# Side-chain chemistry at an antibody interface with a Fis family regulator

A protein surface that mixes charged and oily side chains poses a chemical problem. A binder must cover the nonpolar groups closely, yet compensate every polar group that it pulls away from water. The target here, a bacterial Fis family transcriptional regulator, presented such a surface, built mostly from helices.

Target sequence: MNTQTISLELPGDILLALNESEPDFKQRLKATLAMQLYKLQKLTIGKASQLAGMPRLEFETLLSENNISISNITEEDIDSDIQKLL

The binder was an antibody variable fragment with a heavy and a light chain.

Starting sequences: VH: QVQLVQSGAEVKKPGSSVKVSCKASGGNFRKQLFHWVRQAPGQGLEWMGEILPATGNTDYNQRFKGRVTITADESTSTAYMELSSLRSEDTAVYYCARLRFYRAFGSTNIWGQGTLVTVSS VL: DIVMTQTPLSLSVTPGQPASISCRSSQSLEDAFGRNRLHWYLQKPGQSPQLLIYRASYRASGVPDRFSGSGSGTDFTLKISRVEAEDVGVYYCMQSLESPYTFGQGTKLEIK

Modelled complex:
Amino acid sequence: MNTQTISLELPGDILLALNESEPDFKQRLKATLAMQLYKLQKLTIGKASQLAGMPRLEFETLLSENNISISNITEEDIDSDIQKLL
Amino acid sequence: QVQLVQSGAEVKKPGSSVKVSCKASGGNFRKQLFHWVRQAPGQGLEWMGEILPATGNTDYNQRFKGRVTITADESTSTAYMELSSLRSEDTAVYYCARLRFYRAFGSTNIWGQGTLVTVSS
Amino acid sequence: DIVMTQTPLSLSVTPGQPASISCRSSQSLEDAFGRNRLHWYLQKPGQSPQLLIYRASYRASGVPDRFSGSGSGTDFTLKISRVEAEDVGVYYCMQSLESPYTFGQGTKLEIK
């Protein structure tokens, strides 16, 4: 709902080597982070797919392609997200 | 190379059910998202739903309100779409497809050959 | 549901002449990364749909460069710079922003 901006400096030659548009790079960045945070049980599937900017089944497909197990974690979503703010 | 081969044409009576199969060859079946799309004669395309075989998780077009069931059988690399309580308006060609539109993660556009289902009294 | 509206519904074109097809959506198709989840398909007679353009402007593999897509938000255009006989069929736009995914009504292209 509300957004926060986090700025990162990356070496320009690495960005050129990836040869991706800025929107595609941003999606790769967020989707890669979302998969890892889901794998590490830091986010629920719903929050991770939101971070990845994908519908849930498309995000689940990405998890499956990367051999990340998909489980049903729902009751703790809000408490987990609040802990990350503290 | 990935191919999707569907079951043959069917003729059904109103009120019955039909189950169309979609056999995938090539690629990893359980990690592939499958869509079902239909096309009534002389009409446009209508998305029916999707399944991820790895989890069995589905998403359905609410227009079919519980008449559609999409399943997958990993042992045969086959996805299925079952439509119940058939009406004459359900006469259509039914397609299975793999659709993906992300450049960062690869794009995919593979369609089965289509299955004609005719519902007539 | 997002409604997709194509114009014209039918098009008759002399070979070698350009063609243009419009697709309008009932809401913006722009995703959180600023990309438009709008795609163009061609269904040739007796065939399954085949992807021409994805995300408004990217040509699918093997699609000739006479096909191009443009537009953003709610208004999109498919252009064929020089129509050839093999281009005959029905053209559909499709959105993949949100479920249920939806298609335009189709535009039938014929050679005159």

Each effect was inferred by comparing modelled interfaces, so structures and outcomes alike were computed, not measured. Residues were numbered sequentially along each chain, not by an antibody convention. Each mutant was made from the baseline, the best design up to that point, and compared with it.

## The aromatic contacts and the patch around target Leu57

Mutant 1 carried lysine in place of heavy Leu33 and valine in place of light Phe33. The leucine had rested against target Leu57 and Glu58, while the phenylalanine had covered target Lys26, Gln27, Lys30, Ala52 and Gly53. The prediction was a far looser binder than the baseline. The mutant could not be placed reliably on the target, so its contacts were unknown. Either burying a charge or removing a broad ring could have been responsible.

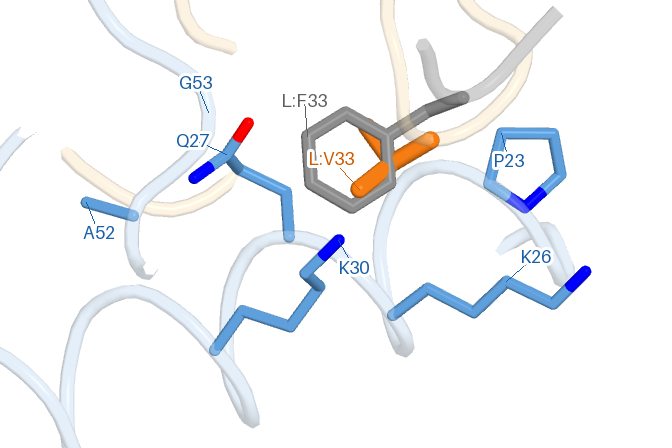
Valine (orange) in place of light Phe33 (gray), with target residues in blue, including Lys26, Gln27 and Lys30. Throughout, dashed lines are the polar contacts of just the one model drawn; some don't hold up in repeat predictions, and the text doesn't count them.

Mutant 2 combined isoleucine in place of heavy Glu50, which had lain against target Leu57, with leucine in place of heavy Phe105, which had nestled among target Gln27, Ala31, Met54 and Leu62. The takeaway was that predicted binding deteriorated sharply. No dependable arrangement of the complex emerged. Leucine may have underfilled the largely nonpolar space around the ring, but this pair alone could not apportion the blame.

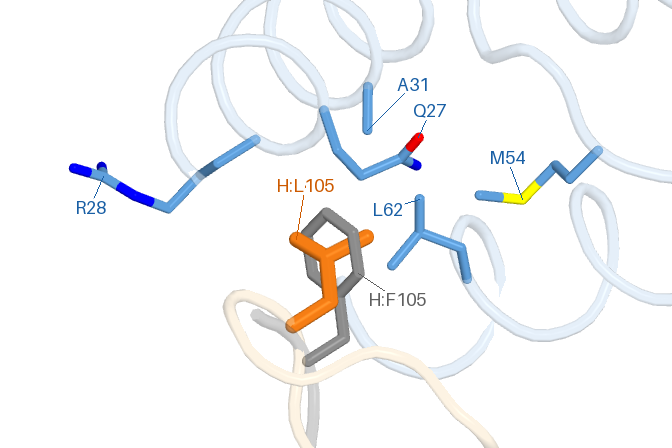
Leucine in place of heavy Phe105, beside target Gln27, Ala31, Met54 and Leu62.

Mutant 3 had isoleucine in place of heavy Tyr102, which had contacted target Gln27, Met54 and Glu58 and hydrogen-bonded to that glutamate. In the computational screen, the mutation was predicted to weaken binding. The new geometry was uncertain, but isoleucine has neither a flat ring nor a hydroxyl, and probably could not reproduce the tyrosine's contacts.

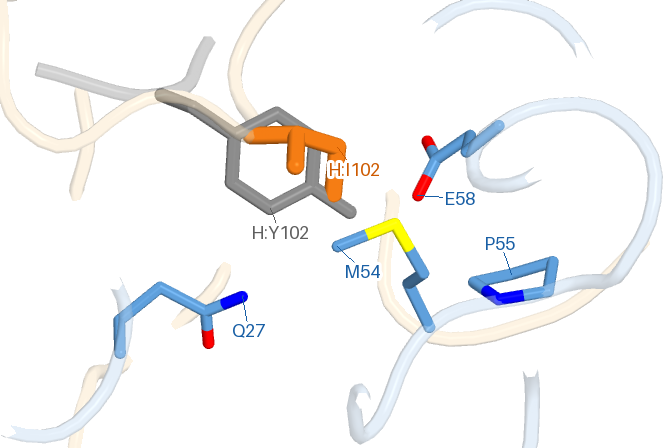
Isoleucine in place of heavy Tyr102, near target Gln27, Met54 and Glu58.

Mutant 4 had glutamate in place of heavy Asp59, which had only grazed target Leu57. Against the baseline, it tied on predicted affinity and was not kept. The glutamate made equally faint contact, suggesting that extending the same charge by one carbon mattered little at this edge.

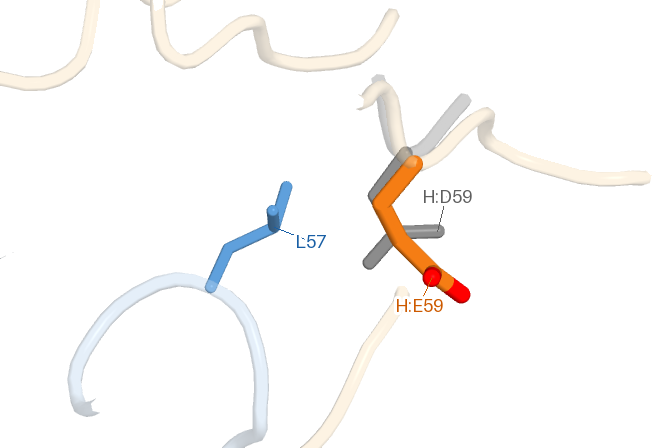
Glutamate in place of heavy Asp59, next to target Leu57.

Mutant 5 put alanine in place of heavy Lys31 and tryptophan in place of heavy Leu33. The lysine had lain along target Ser64 and Glu65 and hydrogen-bonded to target Asn67; the leucine had met target Leu57 and Glu58. Modelled binding was much looser than the baseline's. With no trustworthy structure to inspect, lost lysine contacts and crowding by the bulky indole were both plausible causes.

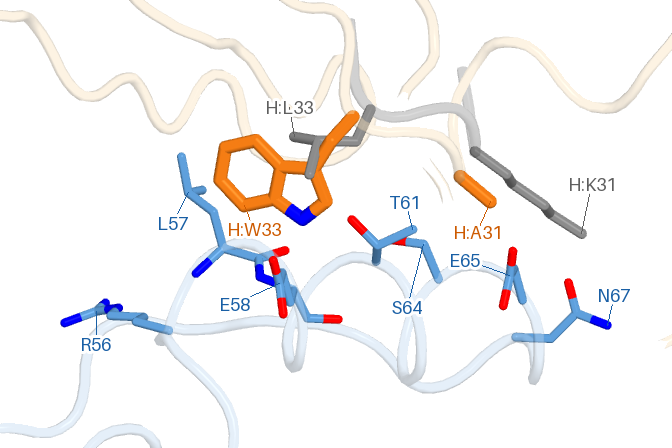
Alanine in place of heavy Lys31 and tryptophan in place of heavy Leu33, laid onto the baseline's pose near target Leu57, Glu58, Glu65 and Asn67.

Mutant 6 paired tryptophan in place of heavy Leu33, the neighbour of target Leu57 and Glu58, with valine in place of heavy Thr58, which had brushed target Leu57. Computed binding deteriorated greatly, and the binder's position was unresolved. Two poor mutants now shared the tryptophan, which suggested limited room at heavy position 33, although neither isolated it.

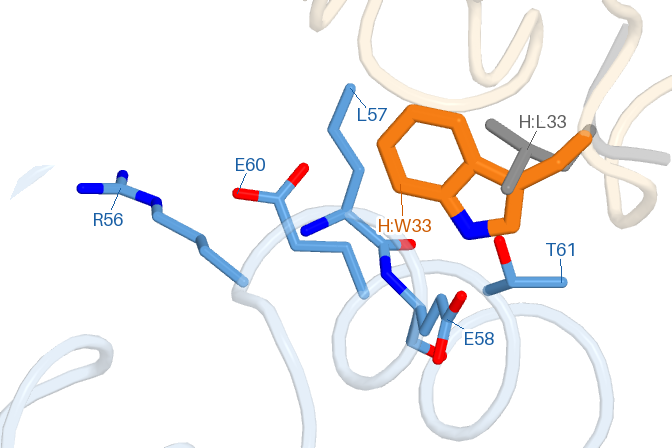
Tryptophan in place of heavy Leu33, laid onto the baseline's pose near target Leu57, Glu58 and Thr61.

## The heavy-chain loop CDR-H3

Mutant 7 carried tyrosine in place of both heavy Asp59 and heavy Ala104. The aspartate had skimmed target Leu57, while the alanine had touched target Arg28 and hydrogen-bonded to it through the backbone. The pair was predicted to leave binding about unchanged, and the baseline stood. Heavy Tyr59 still scarcely reached the leucine, and heavy Tyr104 leaned on the arginine without the hydrogen bond. Heavy Arg103 lost its salt bridge to target Asp24, and heavy Phe105 its contact with target Gln27. Added aromatic surface may have offset these losses.

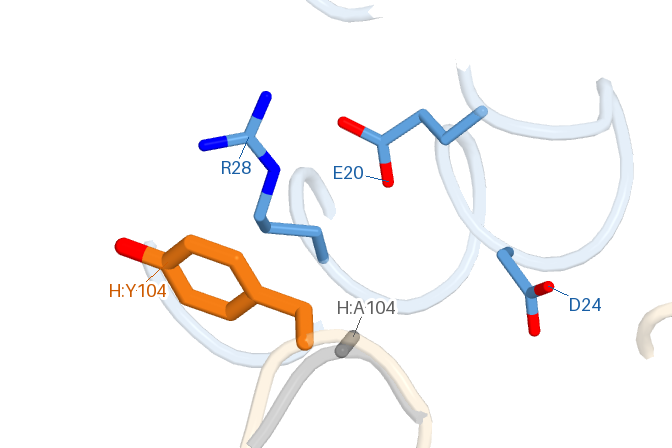
Tyrosine in place of heavy Ala104, with target Glu20, Asp24 and Arg28.

Mutant 8 had arginine in place of heavy Tyr102, the ring that had met target Gln27 and Met54 and hydrogen-bonded to target Glu58. Against the baseline, it lost on predicted affinity. Its contacts could not be assigned with confidence. A positive charge might seem suited to a nearby glutamate, but a flexible arginine apparently made a poor substitute for the rigid ring.

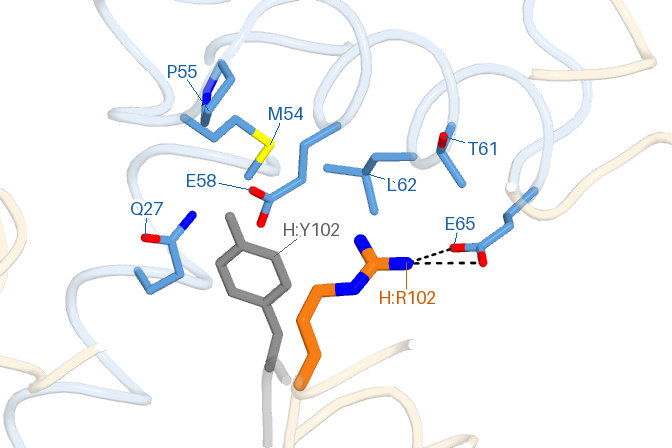
Arginine in place of heavy Tyr102, among target Gln27, Met54, Glu58 and Glu65.

Mutant 9 carried only leucine in place of heavy Phe105, whose ring had fitted against target Gln27, Ala31, Met54 and Leu62. The model indicated a looser binder and gave no reliable geometry. Hydrophobicity alone seemed insufficient without the ring's size and shape. The loss was smaller than in mutant 2, implying that isoleucine in place of heavy Glu50 had done further harm there.

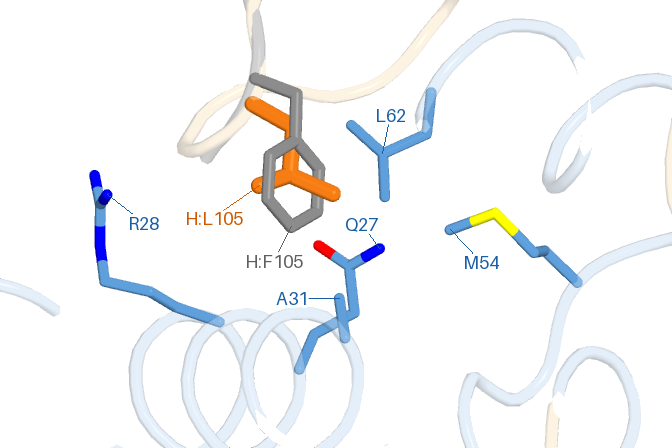
Leucine in place of heavy Phe105, with target Gln27, Arg28, Ala31, Met54 and Leu62.

## Both chains along the stretch from target Gln50 to Thr61

Mutant 10 had glutamine in place of light Ala32, a CDR-L1 residue with no persistent target contact. Predicted binding improved, and this mutant became the baseline. The glutamine hydrogen-bonded to target Lys30 and the backbone of target Gln50, and touched target Gly53. Next door, light Phe33 gained contact with target Pro23. The longer side chain probably helped by carrying an amide to polar partners beyond the reach of alanine.

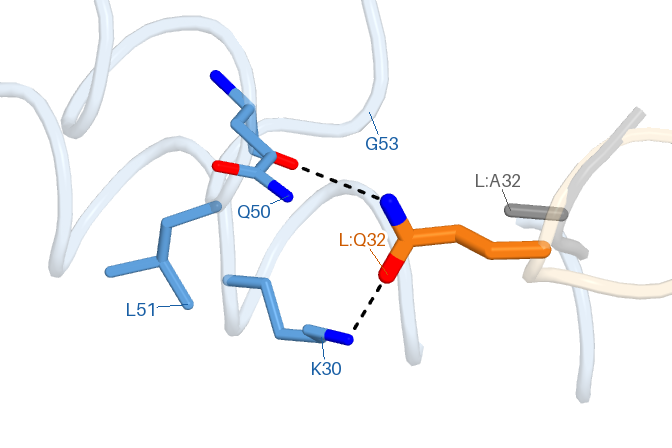
Glutamine in place of light Ala32, near target Lys30, Gln50 and Gly53.

Mutant 11 put aspartate in place of heavy Leu33 and asparagine in place of heavy Tyr102. Both old residues had contacted target Glu58, with the leucine also meeting target Leu57 and the tyrosine target Gln27 and Met54. The screen predicted weaker binding. The aspartate merely grazed target Thr61, and the asparagine hydrogen-bonded to target Gln27. Heavy Phe105 parted from target Met54, and light Tyr101 lost its hydrogen bond to target Glu58. Together, the short polar residues probably gave up more packing than the new bond repaid.

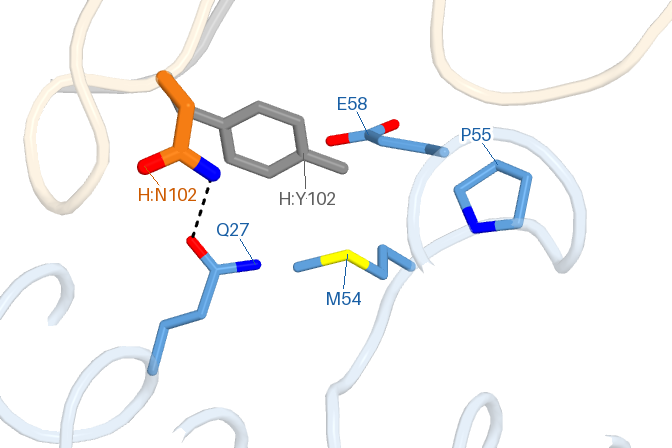
Asparagine in place of heavy Tyr102, beside target Gln27, Met54 and Glu58.

Mutant 12 combined valine in place of light Ala56, which had made no lasting target contact, with proline in place of light Tyr101, which had hydrogen-bonded to target Glu58. Against the baseline, it won on predicted affinity, and both mutations were carried forward. Neither new residue engaged the target consistently, and heavy Arg103 lost its salt bridge to target Asp24. The contacts did not explain the gain, and neither mutation could be credited alone.

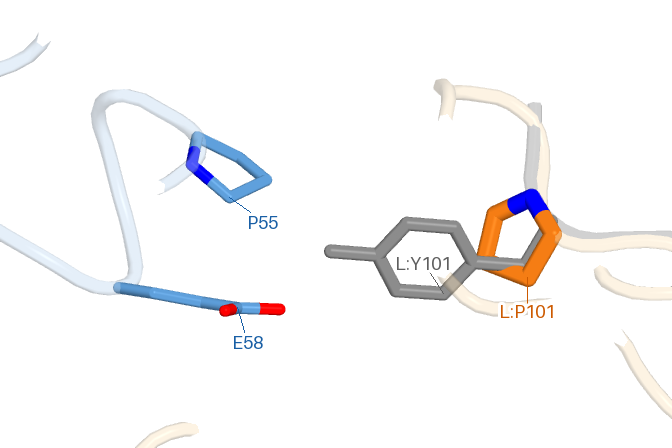
Proline in place of light Tyr101, near target Pro55 and Glu58.

Mutant 13 had tyrosine in place of both heavy Leu33 and heavy Leu52. The first leucine had sat against target Leu57 and Glu58, the second against target Glu60 and Thr61. The computed result was a far looser binder, with no credible placement on the target. Two larger rings may have crowded a helix that the leucines had fitted closely.

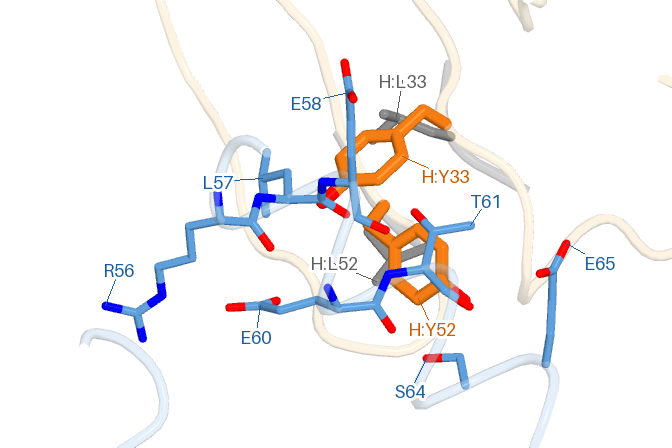
Tyrosines in place of heavy Leu33 and Leu52, laid onto the baseline's pose near target Leu57, Glu58, Glu60 and Thr61.

## The surroundings of target Asp24 and Lys30

Mutant 14 carried arginine in place of heavy Tyr102 and leucine in place of light Arg55. The tyrosine had engaged target Gln27, Met54 and Glu58, and light Arg55 had formed a salt bridge with target Asp24. The upshot was a steep deterioration in predicted binding. Heavy Arg102 paired with target Glu65, while light Leu55 found no stable partner. Heavy Arg103 regained its bridge to target Asp24, but heavy Ala104 lost its packing against target Arg28, and heavy Phe105 parted from target Gln27 and Met54. The new ion pairs apparently could not make up for the lost packing and the original bridge.

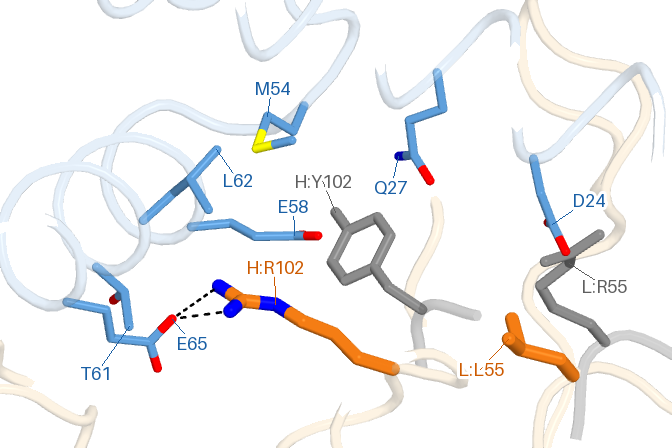
Arginine in place of heavy Tyr102 and leucine in place of light Arg55, with target Asp24, Gln27, Met54, Glu58 and Glu65.

Mutant 15 had isoleucine in place of light Arg35. The arginine had touched target Pro23 and Gln27, hydrogen-bonded to the latter and formed a salt bridge with target Asp24. The mutation was predicted to strengthen binding and joined the baseline. Isoleucine kept only the proline contact, while heavy Phe105 exchanged target Gln27 for target Arg28. Because light Arg55 already paired with the aspartate, a second arginine may not have repaid the cost of shedding its water, although the contacts alone left this uncertain.

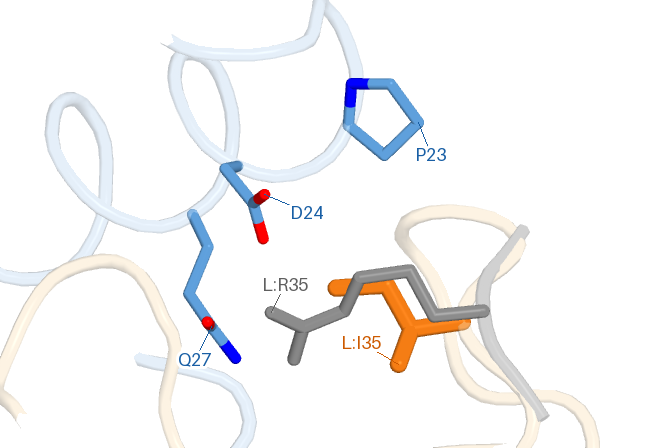
Isoleucine in place of light Arg35, beside target Pro23, Asp24 and Gln27.

Mutant 16 put alanine back in place of light Gln32, which had hydrogen-bonded to target Lys30 and the backbone of target Gln50. Against the baseline, it lost on predicted affinity, so the glutamine stayed. Alanine maintained no contact with the target, supporting the inference that the amide's hydrogen bonds were useful in this background too.

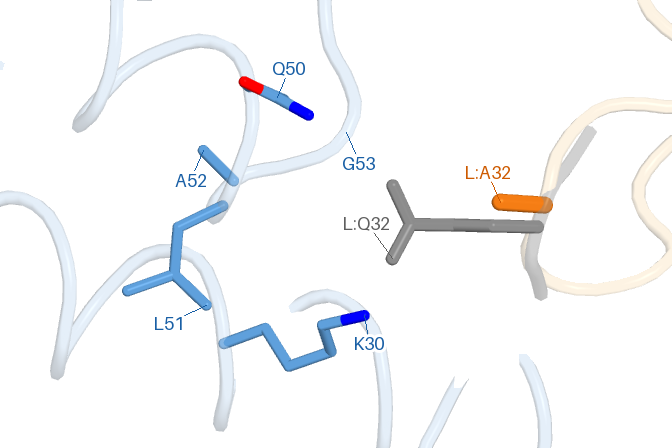
Alanine in place of light Gln32, near target Lys30, Gln50 and Gly53.

## The interface as a whole

The best design was mutant 15, predicted to bind far better than the start. Its mutations all lay in the light chain: glutamine in place of Ala32, isoleucine in place of Arg35, valine in place of Ala56 and proline in place of Tyr101. Its interface was modelled with confidence and also included a hydrogen bond from light Arg37 to the backbone of target Gly53.

Final sequences: VH: QVQLVQSGAEVKKPGSSVKVSCKASGGNFRKQLFHWVRQAPGQGLEWMGEILPATGNTDYNQRFKGRVTITADESTSTAYMELSSLRSEDTAVYYCARLRFYRAFGSTNIWGQGTLVTVSS VL: DIVMTQTPLSLSVTPGQPASISCRSSQSLEDQFGINRLHWYLQKPGQSPQLLIYRVSYRASGVPDRFSGSGSGTDFTLKISRVEAEDVGVYYCMQSLESPPTFGQGTKLEIK

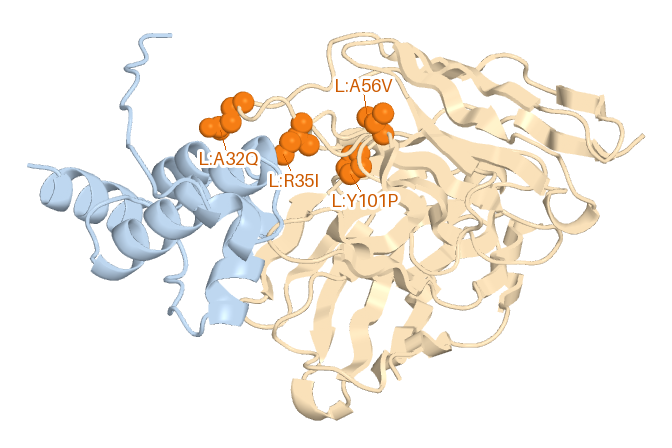
The whole final complex, with the target pale blue, the binder pale orange and the side chains that differ from the start as orange spheres.

The predictions favored an aromatic centre, with heavy Phe105 against target Ala31, Met54 and Leu62, and heavy Tyr102 supplying both packing and a hydrogen bond to target Glu58. In the light chain, they favored glutamine at position 32 to reach target Lys30 and Gln50, and nonpolar isoleucine at position 35 beside target Pro23. Light Val56 and Pro101 were favored as a pair, for unclear reasons.

Less direct evidence, from paired mutations, supported keeping moderately sized leucines at heavy positions 33 and 52, along with heavy Lys31 and Glu50, the ring of light Phe33, and the positive charge of light Arg55 opposite target Asp24. Heavy positions 59 and 104 appeared more tolerant. The changes to avoid, by these predictions, were trading the central rings for smaller or charged side chains and, more tentatively, placing bulk or charge at heavy position 33.